# Editing a minibinder against Paraferrimonas prephenate dehydrogenase

The target is prephenate dehydrogenase from Paraferrimonas, possibly a single domain of it.

Target sequence: MATDTVLAQIRASLQTAYRQVHDADKTLEQLGQKGHANFGKIFKADQGFTAESNRFMPYLEEVVSDYDKLAASEQLDPEQLKPLVSKLGLLLNTLAQFKQQLSGAQKSQS

Starting binder: SPREIIERFERRMRRRAKSPDLREAMEEQLRFLVAIWEAFGEDGERLIQELAEEFLSFADEDFEERFQ

Structure prediction before any mutation:
């Protein structure tokens, strides 16, 4: 069913995001310990997230909660799907930019 | 049409994805759009349009602003 394809794609993306979030949050913790700039909230209040955190994991947990609700439905509700996919897409983009900036800075310094 | 929207997103992705990590993130976004098109057909056009516009806007944001 086409519904299964959308849910499977989202589930696969959440598994990838979980690993990236874990690594990113570990890096943020290490940077804080070294006295680097205090990190504010990862996302602004108007970016669709209810969570407010200086770490990525609470935002991923919110998307996972959205996924669980969507997957429990018998039909793929576009009104539930849109905010889920929007938040997940933003999270993936931000993780990628964070990781690339660290990679570029690390290689530049070494 | 959904097809045209997705093709435009793919072209912009190729221009905007300056790193392998960002390219992979945007390819994932592309896969979401395609999956929605497969599930909703032509009825998914508005949803695909809105998501594609949002995804492209994420690439326009200065990442450093969020951490300053």
């Amino acid at each position: 069913m086409a519904t299964d394809t959308v849910l499977a794609q989202i589930r696969a993306s959440l598994q990838t995001a979980y690993r990236q979030v874990h690594d990113a949050d570990k890096t943020l913790e290490q940077l804080g310990q070294k006295g680097h700039a205090n990190f504010g909230k990862i996302f602004k209040a108007d970016q669709g997230f209810t969570a407010e955190s200086n770490r990525f994991m609470p935002y991923l947990e919110e998307v996972v909660s959205d996924y669980d609700k969507l997957a429990a439905s018998e039909q793929l509700d576009p009104e539930q799907l849109k905010p889920l996919v929007s938040k997940l897409g933003l999270l993936l983009n931000t993780l990628a930019q964070f990781k690339q900036q660290l990679s570029g800075a690390q290689k530049s310094q070494s | 049409s959904p097809r045209e929207i997705i093709e435009r997103f793919e072209r912009r992705m190729r221009r905007r994805a300056k790193s392998p990590d960002l390219r992979e993130a945007m390819e994932e976004q592309l896969r979401f759009l395609v999956a929605i098109w497969e599930a909703f057909g032509e009825d998914g056009e508005r949803l695909i349009q809105e998501l594609a516009e949002e995804f492209l806007s994420f690439a326009d944001e200065d990442f450093e602003e969020r951490f300053q």

All structures and binding effects described here are computed, not measured.

## Design 1: A35G, R66Q

In binder helix 2, Ala35 rests on target Val6; in helix 4, Arg66 hydrogen-bonds to target Thr94. Predicted binding is unchanged, and the starting design remains the baseline. Both replacements only graze the target, so neither original contact seems essential.

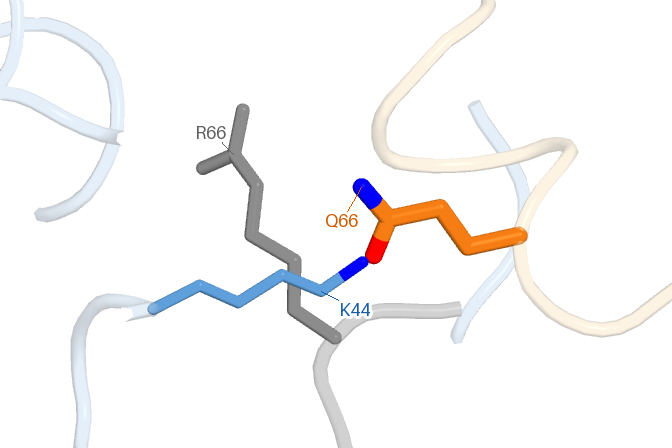
R66Q near target Lys44, old binder overlaid on the new pose, with old side chains gray, new ones orange and target residues blue. Dashes in these pictures mark polar contacts in a single prediction; the discussion ignores those that don't recur across predictions.

## Design 2: P20E, E50K

Binder Pro20 has no stable target contact, while Glu50 in helix 3 forms a salt bridge with target Lys82. Computed binding holds steady. Glu20 stays clear, and Lys50 still lies against Lys82 despite the reversed charge, suggesting that the salt bridge adds little.

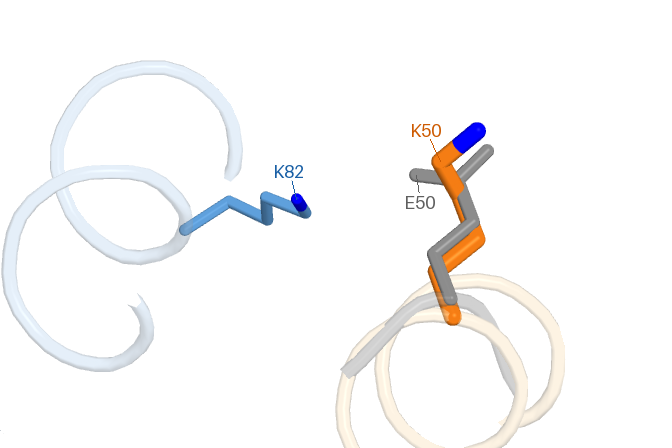
E50K beside target Lys82.

## Design 3: E28Y, Q29R, A35L

Binder Glu28 hydrogen-bonds to target Gln9 and Ser13, Gln29 bonds to the target's Gly89 backbone, and Ala35 touches target Val6. The predicted effect is neutral. Tyr28 now bonds to target Thr16 and Arg29 to target Asn93, while Leu35 covers Val6 and Gln9. The new bonds may simply offset the old.

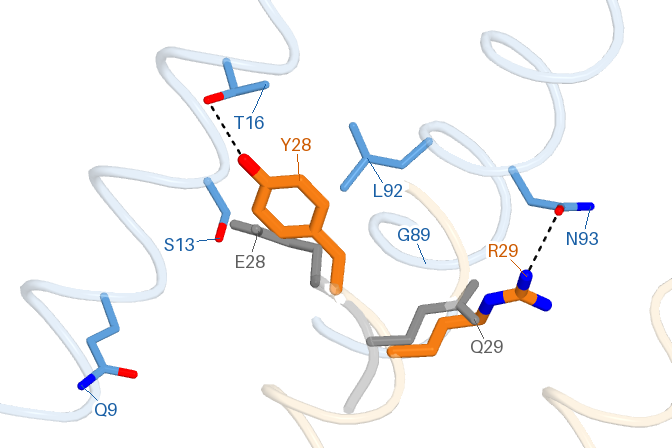
E28Y and Q29R with target Gln9, Ser13, Thr16, Gly89, Leu92 and Asn93.

## Design 4: R31N, L51Q, R66T

Binder Arg31 leans on target Gln9, Leu51 in helix 3 covers target Val85 and Ser86, and Arg66 bonds to target Thr94. Predicted binding is reduced. Asn31 keeps its contact, Thr66 has none, and Gln51 trades packing for a hydrogen bond to Ser86. Lost nonpolar cover on Val85 is a plausible cause.

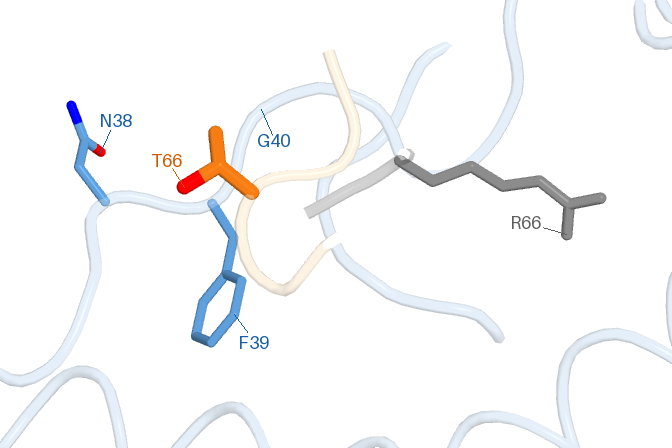
R66T near target Asn38, Phe39 and Gly40, old binder overlaid on the new pose.

## Design 5: Q29W, I36L, F55Y

Binder Gln29 bonds to the target's Gly89 backbone, Ile36 meets target Leu81, and Phe55 lies over target Val85 and Gly89. Computed binding goes down sharply. The complex is too uncertain for new contacts to be read. Extra bulk near Gly89 could prevent the helices from approaching closely, but no edit can be singled out.

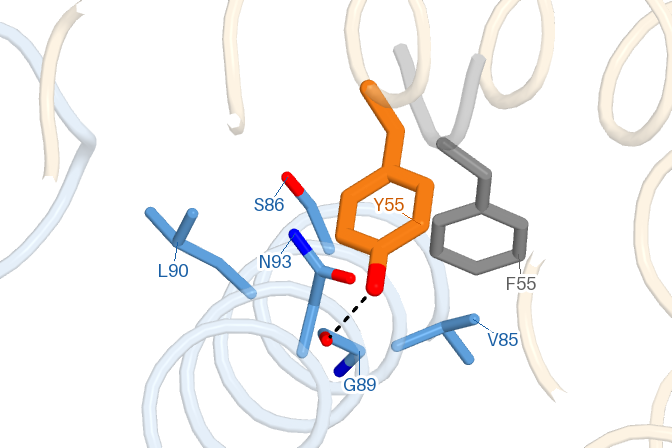
F55Y with target Val85, Ser86, Gly89, Leu90 and Asn93.

## Design 6: F63L, F67D

In binder helix 4, Phe63 contacts target Thr94, Gln97, Phe98 and Gln101, and Phe67 contacts target Phe39, Ile42 and Phe98. Predicted binding is unchanged. Neither replacement keeps a lasting contact, so this aromatic patch appears dispensable despite its extent.

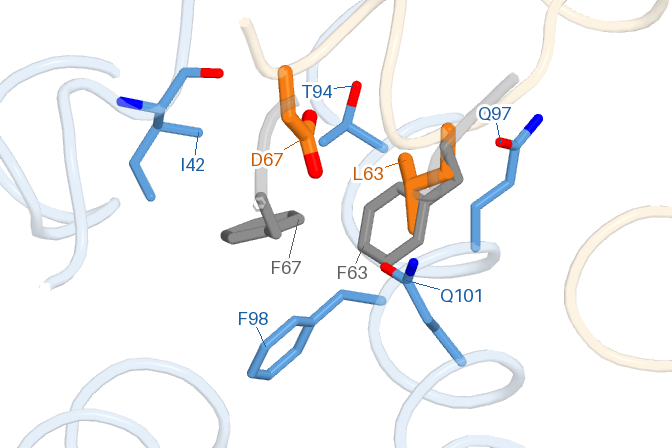
F63L and F67D with target Ile42, Thr94, Gln97, Phe98 and Gln101, old binder overlaid on the new pose.

## Design 7: F32Y, I36S

Binder Phe32 in helix 2 sits among target Gln9, Ile10, Ser13, Val85, Leu88 and Leu92, while Ile36 touches target Leu81. Predicted binding is much weaker. Tyr32 bonds to Ser13 but loses Ile10 and Leu92, and Ser36 scarcely reaches Leu81. Both edits bring hydroxyls to a largely nonpolar surface, which probably suits it poorly.

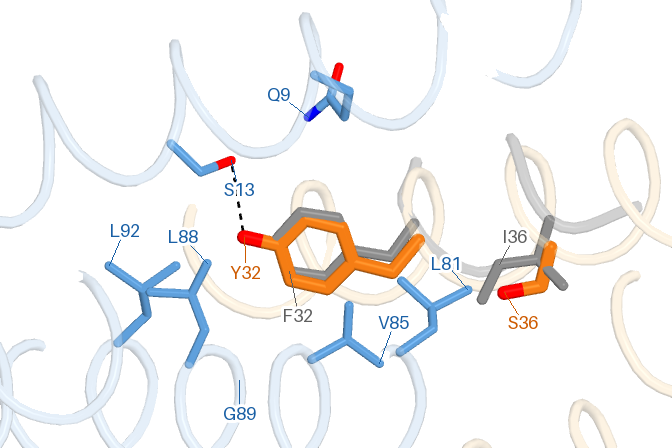
F32Y and I36S with target Gln9, Ser13, Leu81, Val85, Leu88 and Leu92.

## Design 8: A39I, F40Y, L51S

In binder helix 2, Ala39 touches target Ala2 and Phe40 nestles against target Leu76, Pro78 and Leu81; Leu51 covers target Val85 and Ser86. The predicted effect is strongly negative. Ile39 adds target Val6 and Leu76, and Tyr40 bonds to the Leu76 backbone, but Ser51 abandons Val85 and Ser86. Those gains apparently cannot make up for lost hydrophobic packing, or may themselves disturb the fit.

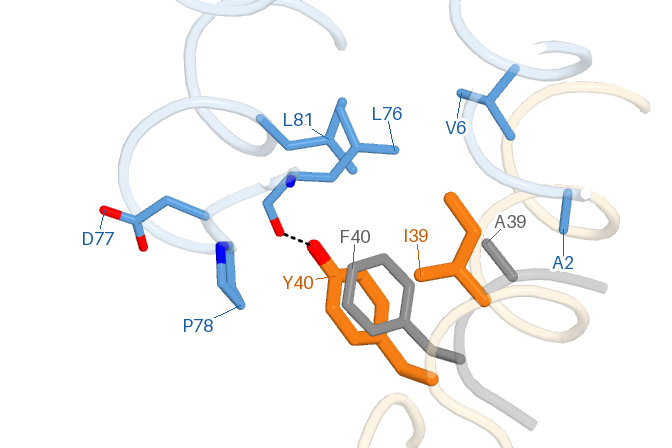
A39I and F40Y with target Ala2, Val6, Leu76, Pro78 and Leu81.

## Design 9: S19N, L51H, F67L

Binder Ser19, in a loop, touches target Gln100. Leu51 covers target Val85 and Ser86, and Phe67 meets target Phe39, Ile42 and Phe98. Computed binding falls steeply. Asn19 keeps its contact, His51 retains only Val85, Leu67 merely brushes the target, and binder Gln29 loses its backbone bond. Since Design 6 tolerates losing Phe67, the more polar residue at 51 is the likelier cause.

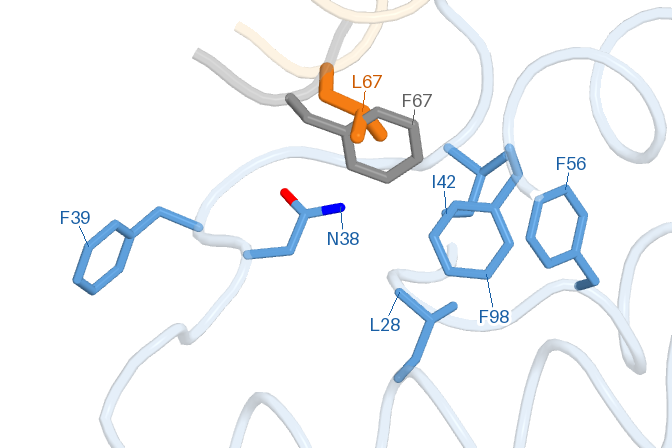
F67L with target Leu28, Asn38, Phe39, Ile42, Phe56 and Phe98.

## Design 10: R31M, E38F, R66E

Binder Arg31 leans on target Gln9, Glu38 in helix 2 skims target Ala2 and Thr5, and Arg66 bonds to target Thr94. Predicted binding stays level. Met31 keeps Gln9, Phe38 settles onto Ala2 and Thr5, and Glu66 is out of contact. These positions seem to tolerate very different chemistry.

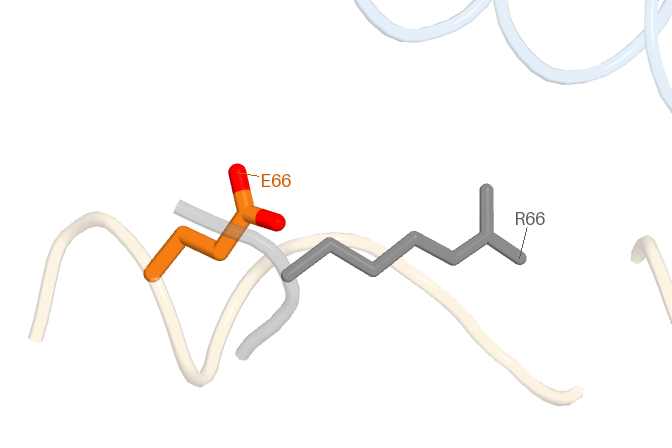
R66E, old binder overlaid on the new pose, with no target residue close enough to draw.

## Design 11: P20I, E64Y

Binder Pro20 has no regular partner, and Glu64 in helix 4 grazes target Gln101. Computed binding does not shift. Ile20 and Tyr64 engage no more than their predecessors, so their nonpolar surface probably goes unused.

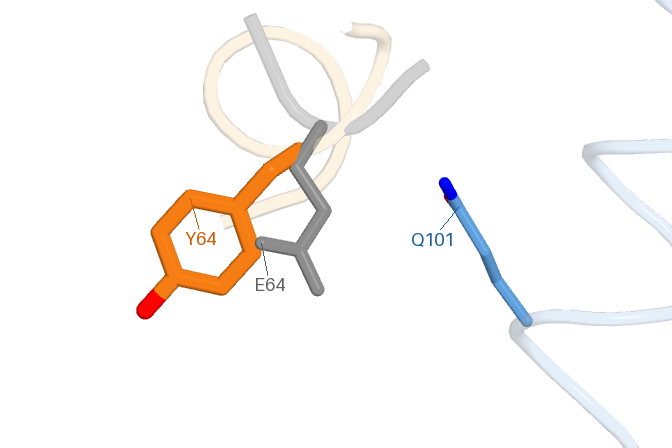
E64Y beside target Gln101.

## Design 12: D21E, L22H, E38M

In binder helix 2, Asp21 touches target Ala96 and forms a salt bridge with target Lys99. Leu22 skims target Asn93, Ala96 and Gln97, and Glu38 skims target Ala2 and Thr5. The predicted effect is neutral. Glu21 keeps the packing without the bridge, His22 bonds to Asn93, and Met38 remains marginal. Such polar exchanges may count for little at the interface's edge.

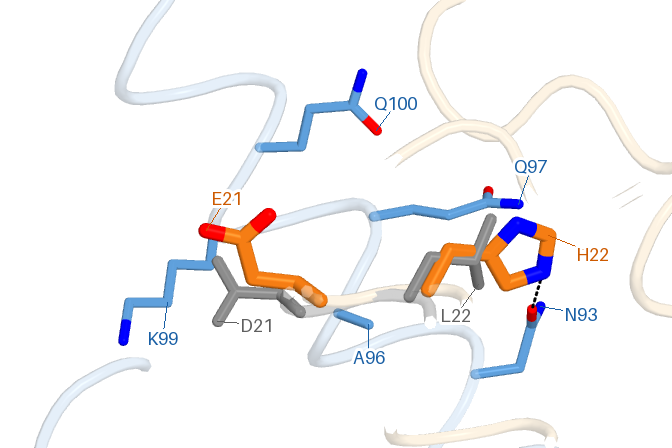
D21E and L22H with target Asn93, Ala96, Gln97, Lys99 and Gln100.

## Design 13: D21E, Q29S, F58L

Binder Asp21 pairs with target Lys99, Gln29 bonds to the target's Gly89 backbone, and Phe58 in helix 3 spans target Gly89, Leu90 and Asn93. Predicted binding is weaker. Glu21 behaves as in Design 12, where it is tolerated. Neither Ser29 nor Leu58 reaches Gly89, so shortening these side chains probably leaves a gap.

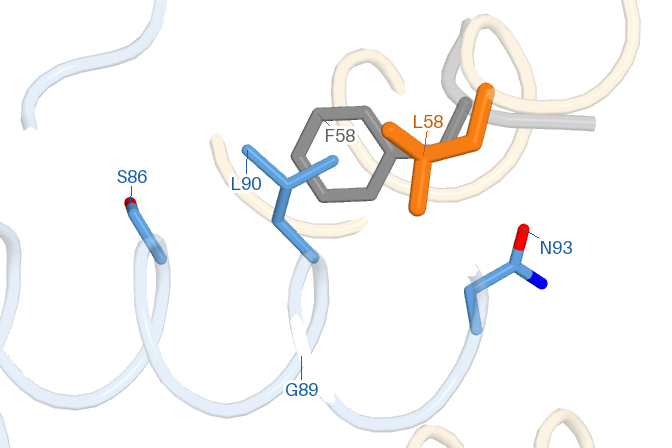
F58L with target Ser86, Gly89, Leu90 and Asn93.

## Design 14: D21G, E38D, L47F

Binder Asp21 contacts target Ala96 and Lys99, Glu38 skims target Ala2 and Thr5, and Leu47 in helix 3 rests on target Lys82. Computed binding goes down. Gly21 loses its packing, Asp38 stays marginal, and Phe47 spreads onto target Pro78 and Leu81, while binder Ile36 loses Leu81. Crowding by the ring or helix loosening by glycine could be responsible.

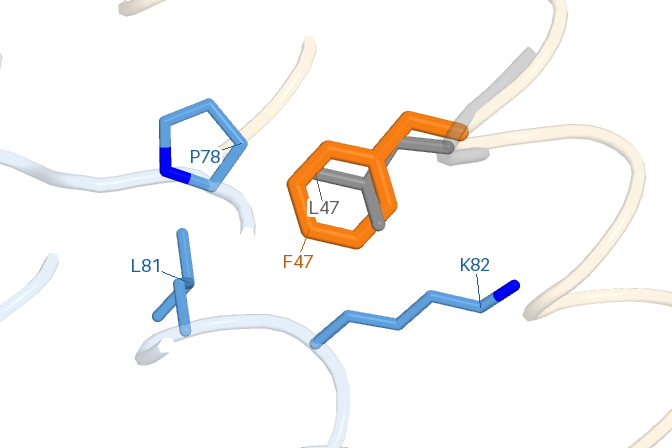
L47F with target Pro78, Leu81 and Lys82.

## Design 15: E38K, E50F

Binder Glu38 lies loosely by target Ala2 and Thr5, and Glu50 pairs with target Lys82. Predicted binding is unchanged. Lys38 stays marginal and Phe50 lies against Lys82, which also loses its salt bridge to binder Glu54. Charge pairing here again looks optional.

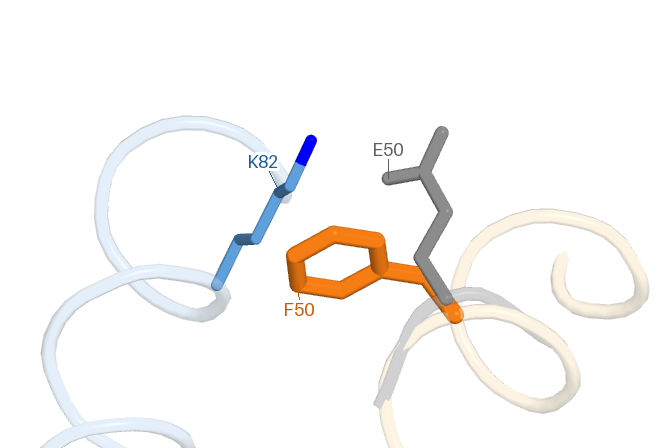
E50F beside target Lys82.

## Design 16: D21Y, A59S

Binder Asp21 contacts target Ala96 and Lys99, while Ala59 in helix 3 brushes target Asn93 and Gln97. Computed binding remains about the same. Tyr21 covers Ala96, Lys99 and target Gln100, perhaps compensating for the lost salt bridge, and Ser59 hardly engages.

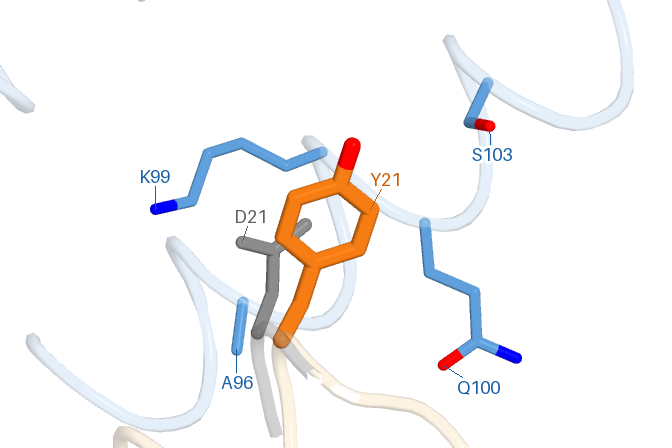
D21Y with target Ala96, Lys99, Gln100 and Ser103.

## Design 17: F32I, A59L, R66K

Binder Phe32 sits among target Gln9, Ile10, Ser13, Val85, Leu88 and Leu92. Ala59 brushes target Asn93 and Gln97, and Arg66 bonds to target Thr94. Predicted binding is improved, and all three edits enter the baseline. Ile32 retains only Val85, Leu59 grazes Asn93, and Lys66 bonds to the target's Ile42 backbone. A compact nonpolar residue at 32 may seat helix 2 more comfortably, but the contacts do not clearly explain the gain.

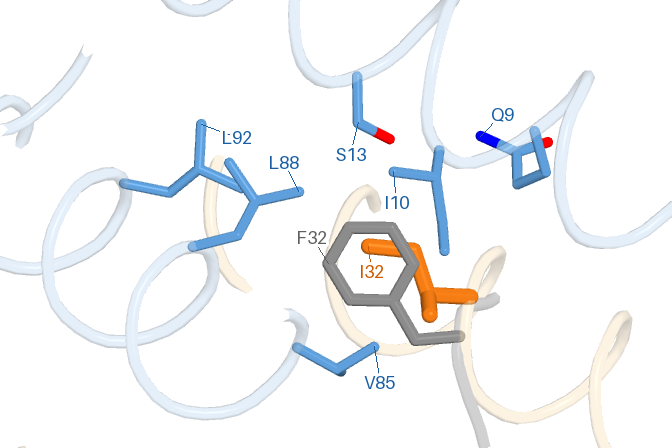
F32I with target Gln9, Ile10, Ser13, Val85, Leu88 and Leu92.

## Design 18: L22D, F40M, Q68N

Binder Leu22 skims target Asn93, Ala96 and Gln97, Phe40 nestles against target Leu76, Pro78 and Leu81, and terminal Gln68 has no stable partner. Against the new baseline, the predicted effect is negative. Asp22 stays marginal and Asn68 free, while Met40 only brushes Leu76 and Pro78. A flexible chain probably fills this nonpolar patch less well than phenylalanine.

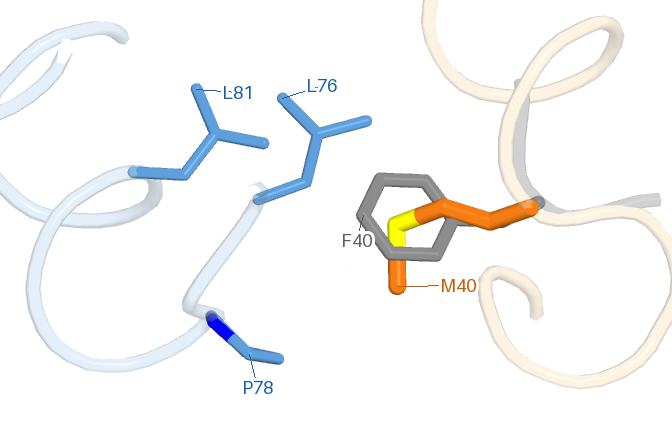
F40M with target Leu76, Pro78 and Leu81.

## Design 19: R31N, F63Y

Binder Arg31 leans on target Gln9, and Phe63 in the baseline contacts target Thr94 and Gln97. Computed binding goes up, and both edits are kept. Asn31 still touches Gln9, while Tyr63 preserves the ring's packing and adds a hydrogen bond to target Asn93. That bond is a plausible source of the gain, though neither edit is tested alone.

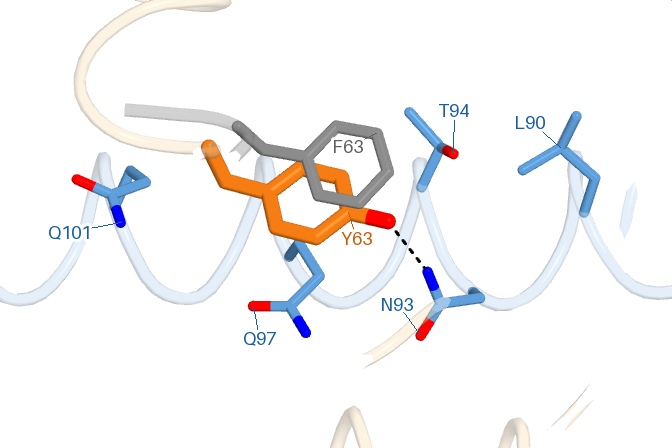
F63Y with target Leu90, Asn93, Thr94, Gln97 and Gln101.

## What the predictions favor

Design 19 is the best overall. It carries R31N, F32I, A59L, F63Y and R66K, and has much stronger predicted binding than the start, with a confidently modelled interface.

Final binder: SPREIIERFERRMRRRAKSPDLREAMEEQLNILVAIWEAFGEDGERLIQELAEEFLSFLDEDYEEKFQ

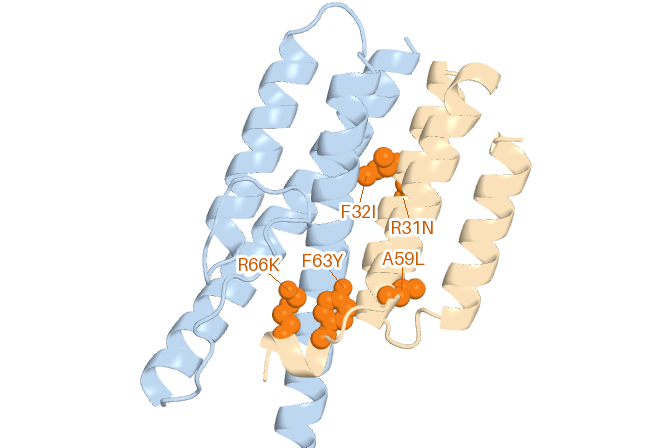
The final complex, target pale blue and binder pale orange, with side chains that differ from the start as orange spheres.

The predictions favor nonpolar side chains from binder helices 2 and 3 along the target surface from Leu76 to Leu90. Binder Ile32 and Leu51 cover target Val85, Ile36 and Phe40 cover target Leu81, and Phe55 and Phe58 lie over target Gly89. Binder position 29 appears to need a long polar side chain, glutamine or arginine, that can reach a hydrogen-bond partner. In helix 4, the best design places Tyr63 toward target Asn93 and Lys66 toward the target's Ile42 backbone.

Binder positions 20, 35, 38, 50 and 64 accept substitutions with little predicted effect, and the salt bridges to target Lys82 and Lys99 appear optional. The changes to avoid are polar residues at binder position 51, hydroxyls added to the nonpolar core, and replacements for Ile36, Phe40, Phe55 or Phe58. Every design with such a change has weaker predicted binding, although each combines several edits, so individual contributions remain inferred.